Mutations at the interface between a nanobody and an HscB homolog

The target was a betaproteobacterial homolog of HscB, a co-chaperone involved in iron–sulfur cluster assembly. The site was largely helical, with acidic residues near the amino terminus alongside hydrophobic side chains and lysines.

The target sequence was: MEFFDIYEIEPSFSISESELKNKYLVLQKKYHPDRFAHSNIEQQKAALINSSLINDAYQVLKDDIKRAKYLLECNEIEITNHTNPEFLIKQMEYEEKIEDHRHDKSELISIQKELQEELEQYKVNLETDFNKKDFERASKQINEFIFIDKLHLKIKEKINQLD

The binder was a nanobody (VHH) with the starting sequence: QVQLVESGGALVQPGGSLRLSCAASGFTRGYNLMRWYRQAPGKEREWVAGMNILWDSTSYEDSVKGRFTISRDDARNTVYLQMNSLKPEDTAVYYCNVRRRRDYWGQGTQVTVSS

Predicted structure:
Amino acid sequence: MEFFDIYEIEPSFSISESELKNKYLVLQKKYHPDRFAHSNIEQQKAALINSSLINDAYQVLKDDIKRAKYLLECNEIEITNHTNPEFLIKQMEYEEKIEDHRHDKSELISIQKELQEELEQYKVNLETDFNKKDFERASKQINEFIFIDKLHLKIKEKINQLD
Amino acid sequence: QVQLVESGGALVQPGGSLRLSCAASGFTRGYNLMRWYRQAPGKEREWVAGMNILWDSTSYEDSVKGRFTISRDDARNTVYLQMNSLKPEDTAVYYCNVRRRRDYWGQGTQVTVSS
């Protein structure tokens, strides 16, 4: 898998974020276009290409959702918009709960904590699914994870607006 | 489009040497990892050697260490495999590979080590 190979990291959902960041900084130092400002045009173009590869791979691998999607893509799994009826109910309940309490900071913080716990559970489930190579189950878990992550971001913004 | 072309395969006596070439074209964004694989009759394709361009590093399968050397000509976008002290068990079709979002393979070049 190209992006993992760029960083010499074993393909996995769970990776060392500190290892990835350290390797990113080493490669960025080596290939940053500013270091080639007085080089010839071919060397400047190569530096841009290499810096772009390093950055693209980093942006995908540093993010849990993007890294999981990348792993599925590399295993030729299409992420379908398959809907779990129980999750749709849960989705509607969260959206209603957040809207009903949109002016109640204490309750929004309580909901935010529930969402954080949900996100951690999805990470555990995804780690298990990828380790067992259950890519169909991982694909379904990712759709739910994405939604809960969006809710978590939404409620964080609403809490900040009340400050 | 993307194309990998191996060359340099031949019949050679045990103890002999060969240099394989892999010419890469059509990689508009470049590539980072070039690898050599080989496949003997009735066996699975196995990794032989690799070069990571961004890290300036090389790696080798244990049975070829010290005998095979991977190198690159940046100007020609070509990777070489220098094979020395060849043994009959090195007889195989040799493939170059570039890994991007997926694997790209050449057509292969036959290496035969026989007296």

Residues were numbered sequentially along each chain, without an antibody numbering scheme. All structures were computed, and the changes in binding estimated from them have not been tested in the laboratory.

In the starting model, the binder's CDR2 loop placed L54 and W55 against a surface that included target I6, V26, L27 and Y31. Binder N52 and S57 hydrogen-bonded to target E8, and binder D56 formed a salt bridge with target K30. CDR1 touched target D5 and I6, while the CDR3 arginines paired with acidic residues. Each mutant was made from, and compared with, the best design so far, termed the reference, and a mutation was carried forward only if it ranked better.

Changing R to E at position 99, in CDR3, left the prediction about level. The arginine had rested on target M1 and formed a salt bridge with D5. Glutamate hydrogen-bonded to the M1 backbone but put a negative charge near D5. Tolerance of this reversal suggested that the salt bridge contributed little.

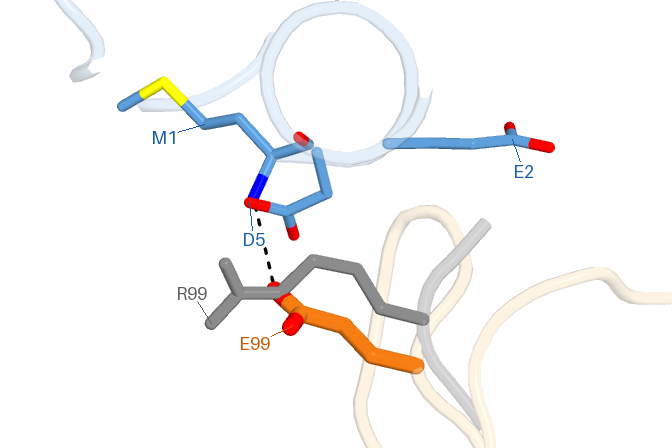
R to E at position 99 near target M1, E2 and D5, with the old side chain in gray, the new one in orange and target residues in blue. These views use one predicted model apiece and draw its polar contacts as dashes; the discussion ignores those that don't recur across predictions.

The mutation G to Q at position 30, in CDR1, made no appreciable difference to the ranking. Glycine had only grazed target I49, and glutamine found no stable partner. The salt bridge between binder R29 and target D56 disappeared without evident cost.

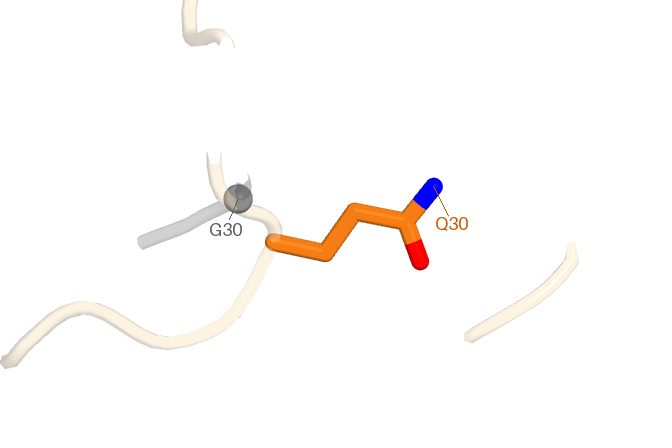
G to Q at position 30, with no target residue close enough to be drawn.

The mutant with L to Y at position 54, in CDR2, ranked worse. Leucine had nestled among target I6, Y31, N50 and I54, with backbone hydrogen bonds to target K30 and Y31. The mutant could not be placed reliably, perhaps because a larger, rigid ring bearing a hydroxyl fitted this space poorly.

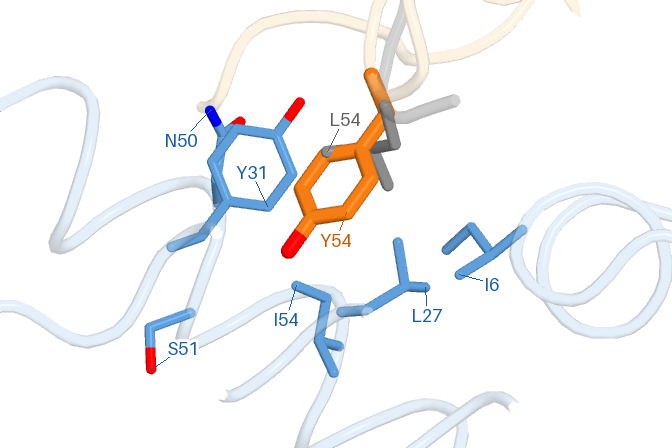
L to Y at position 54, overlaid on the reference pose, with target I6, L27, Y31, N50, S51 and I54.

Changing R to N at position 100, in CDR3, gave a predicted gain, and this mutant became the reference. Arginine had lain against target E2 and formed a salt bridge with it, whereas asparagine scarcely reached it. Binder R29 meanwhile switched its salt bridge from target D56 to E2, which may have compensated for the missing arginine.

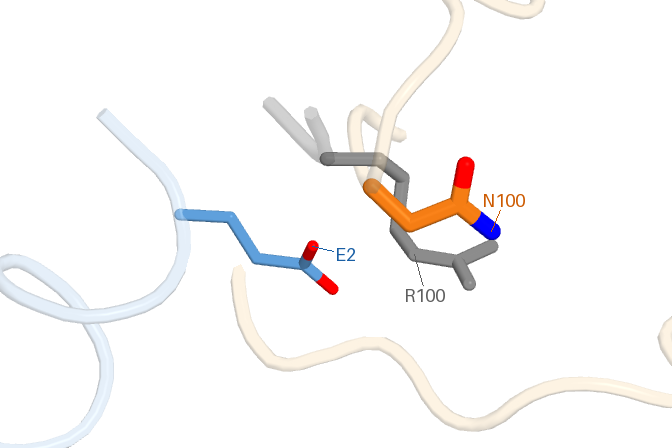
R to N at position 100, beside target E2.

With L to P at position 33, in CDR1, the design came out behind in the prediction. Leucine's contact with target D5 was lost, as was that of binder N32 with target I6. The binder's own Y31 now met I6 and made a backbone hydrogen bond to target N50. Proline restricts the backbone and may have reshaped the loop unfavorably.

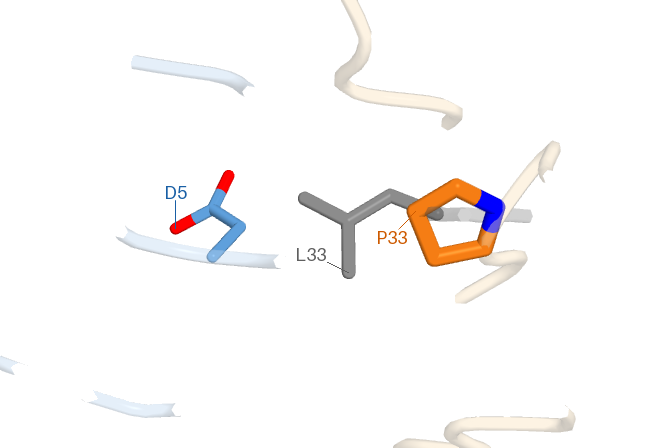
L to P at position 33, beside target D5.

The mutation S to A at position 57, in CDR2, made binding less likely, by the model. Alanine lacks the hydroxyl through which serine had hydrogen-bonded to target E8. Losing that bond was a plausible cause, although the mutant's pose was too uncertain to interpret.

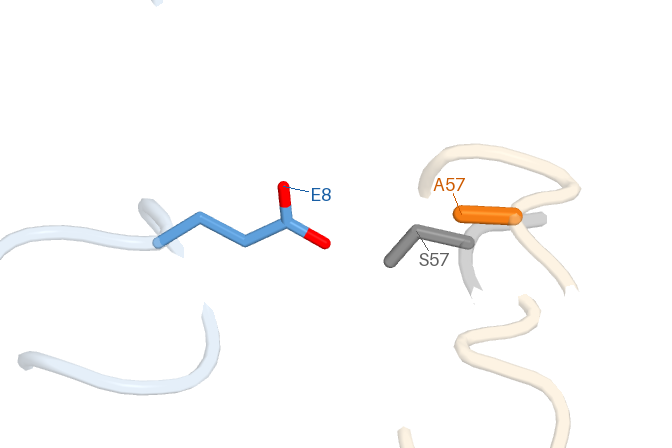
S to A at position 57, beside target E8.

Changing W to Y at position 55, in CDR2, produced a predicted loss. Tryptophan had covered target E8, K23, V26 and L27 while hydrogen-bonding to the I6 backbone. Tyrosine gained target Y7, lost V26 and bonded to the K23 backbone instead. Binder N52 took up a bond to the I6 backbone, and binder L54 reached target L27, but these adjustments apparently could not replace the fit of the broader indole ring.

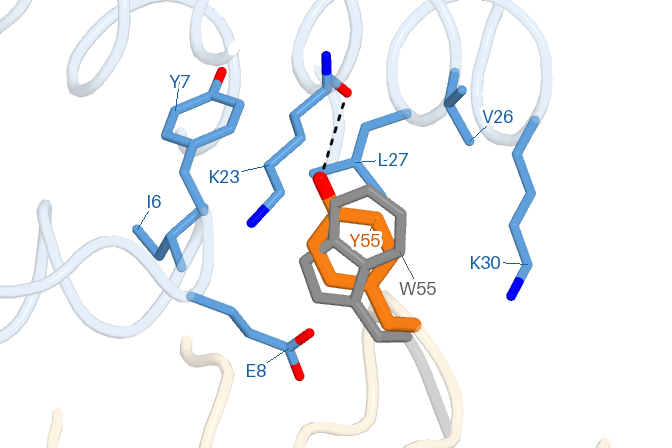
W to Y at position 55, among target I6, Y7, E8, K23, V26, L27 and K30.

The mutant carrying N to F at position 100 ranked worse. Phenylalanine, like asparagine, made only glancing contact with target E2, and the salt bridge from binder R29 to E2 was lost. A nonpolar ring presumably offered this carboxylate nothing in exchange.

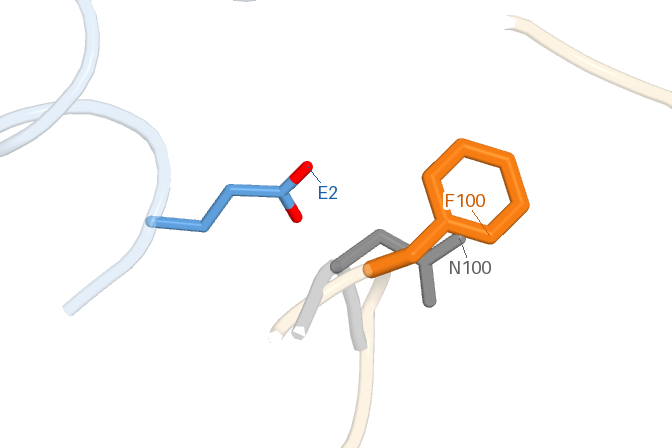
N to F at position 100, beside target E2.

Changing N to K at position 32, in CDR1, caused a large predicted loss. Asparagine had rested against target I6, and no dependable pose emerged with lysine. Despite the acidic residues nearby, its charge may have been forced against the hydrophobic surface around I6.

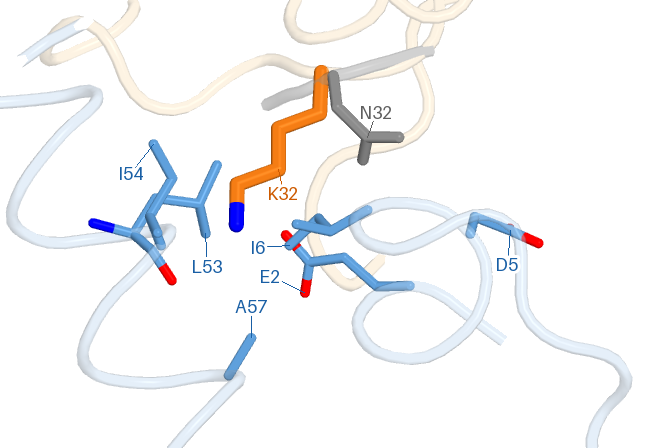
N to K at position 32, overlaid on the reference pose, with target E2, D5, I6, L53, I54 and A57.

With N to F at position 52, in CDR2, the design fell far behind in the prediction. Asparagine had hydrogen-bonded to the backbone of target D5. A phenylalanine side chain cannot make that bond and might also have crowded the loop, but the mutant's placement was too doubtful to tell.

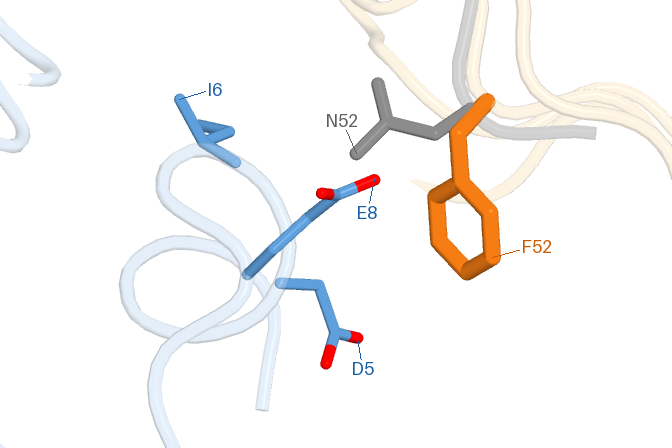
N to F at position 52, near target D5, I6 and E8.

The mutation S to N at position 57 ranked far worse. It replaced the serine bonded to target E8 and left the binder without a well-defined pose. Since asparagine can also donate hydrogen bonds, this result and the alanine mutant together suggested that both the hydroxyl and the small size of serine mattered.

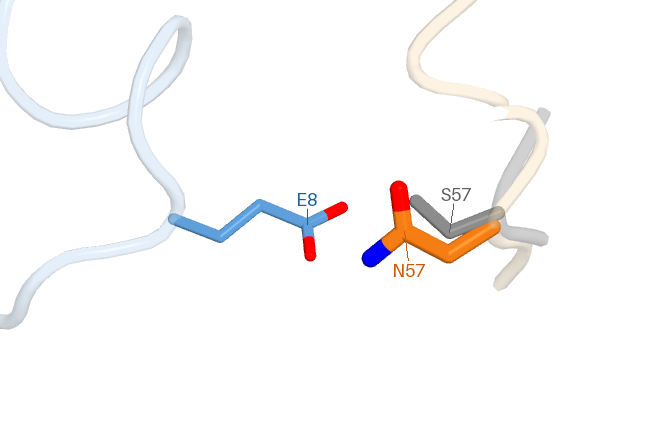
S to N at position 57, overlaid on the reference pose, with target E8.

The mutant with L to F at position 33 was less likely to bind, by the model. Both side chains lay against target D5, so the contacts did not explain the difference.

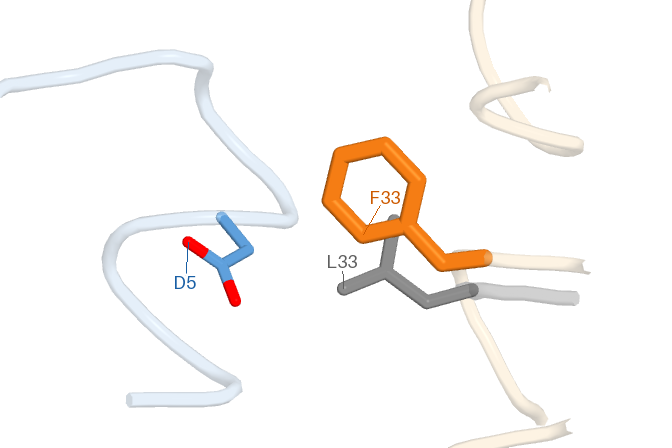
L to F at position 33, beside target D5.

With N to F at position 32, the design came out ahead in the prediction and became the reference, now carrying F32 and N100. Where asparagine had touched only target I6, phenylalanine spread across E2, D5 and I6, although binder L33 lost its contact with D5. The uncharged ring probably suited both the isoleucine and the aliphatic portions of the acidic side chains.

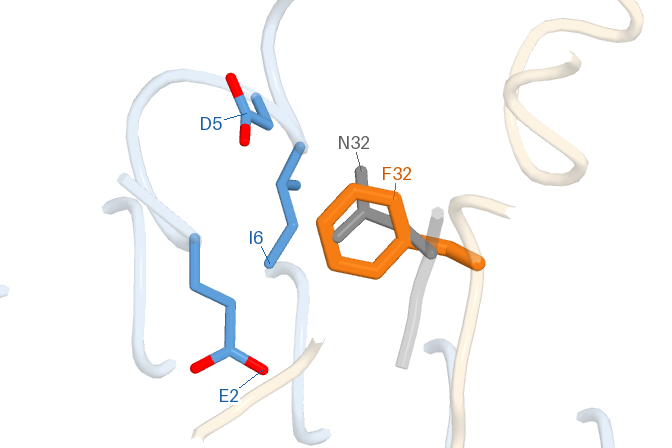
N to F at position 32, near target E2, D5 and I6.

Changing F to G at position 32 brought a large predicted loss. Glycine merely brushed target I6 and L53, and the binder shifted on the target. This was consistent with the ring acting as an anchor, though added backbone flexibility may also have contributed.

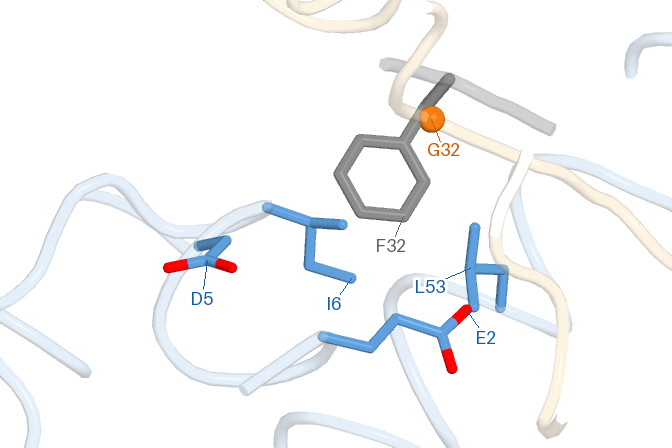
F to G at position 32, near target E2, D5, I6 and L53.

The mutation N to R at position 100 ranked better and was kept in the new reference. Restoring arginine replaced a marginal contact with close packing and a salt bridge to target E2. Asparagine had been preferred here while the binder carried N32, so the preference appeared to depend on position 32. The contacts did not establish why.

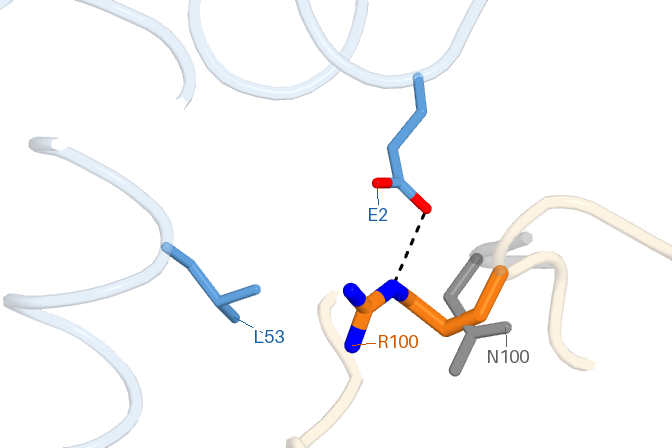
N to R at position 100, near target E2 and L53.

Changing R to S at position 99 left the prediction essentially unchanged, and the reference stood. By this stage the arginine only skimmed target E2, and serine made no persistent contact. As with glutamate, the result pointed to a peripheral position.

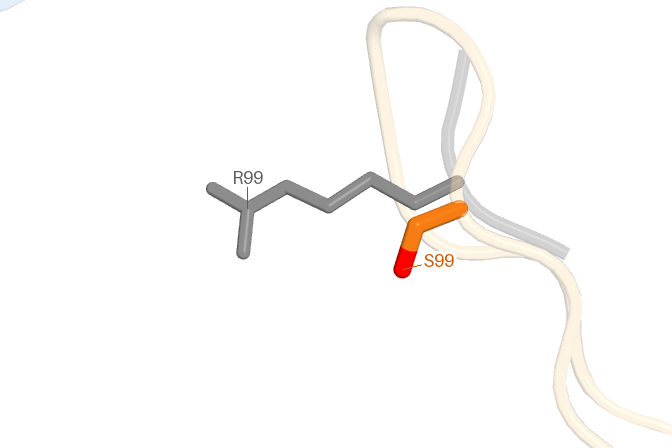
R to S at position 99, with no target residue close enough to be drawn.

The best design overall had the sequence: QVQLVESGGALVQPGGSLRLSCAASGFTRGYFLMRWYRQAPGKEREWVAGMNILWDSTSYEDSVKGRFTISRDDARNTVYLQMNSLKPEDTAVYYCNVRRRRDYWGQGTQVTVSS

Because position 100 had returned to arginine, this design differed from the start only by N to F at position 32. It ranked far better than the starting nanobody, and its interface was predicted with moderate confidence.

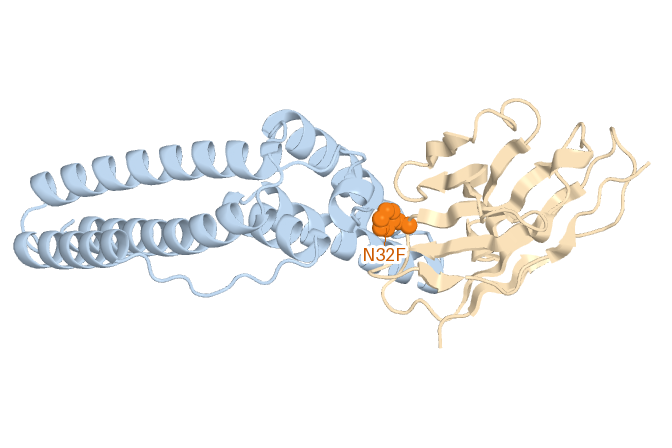
The final complex, with the target in pale blue, the binder in pale orange and the side chain changed by N to F at position 32 as orange spheres.

Taken together, the predictions favored a binder that covered the surface around target I6 with hydrophobic side chains and flanked them with compact polar ones. Phenylalanine at position 32 lay across target E2, D5 and I6, leucine at 54 met target I6, Y31 and N50, and tryptophan at 55 spanned target E8, K23, V26 and L27 while bonding to the I6 backbone. Asparagine at 52 and serine at 57 supplied hydrogen bonds to target E8, with the former also reaching the D5 backbone. Leucine was the best residue tried at 33. With F32 present in the binder, arginine was preferred over asparagine at 100, opposite target E2. Binder D56 and R101 contacted target K30 and E2, respectively, but were never varied, while positions 30 and 99 tolerated the replacements tried. The predictions disfavored lysine or glycine at 32, proline or phenylalanine at 33, phenylalanine at 52 or 100, tyrosine at 54 or 55, and alanine or asparagine at 57.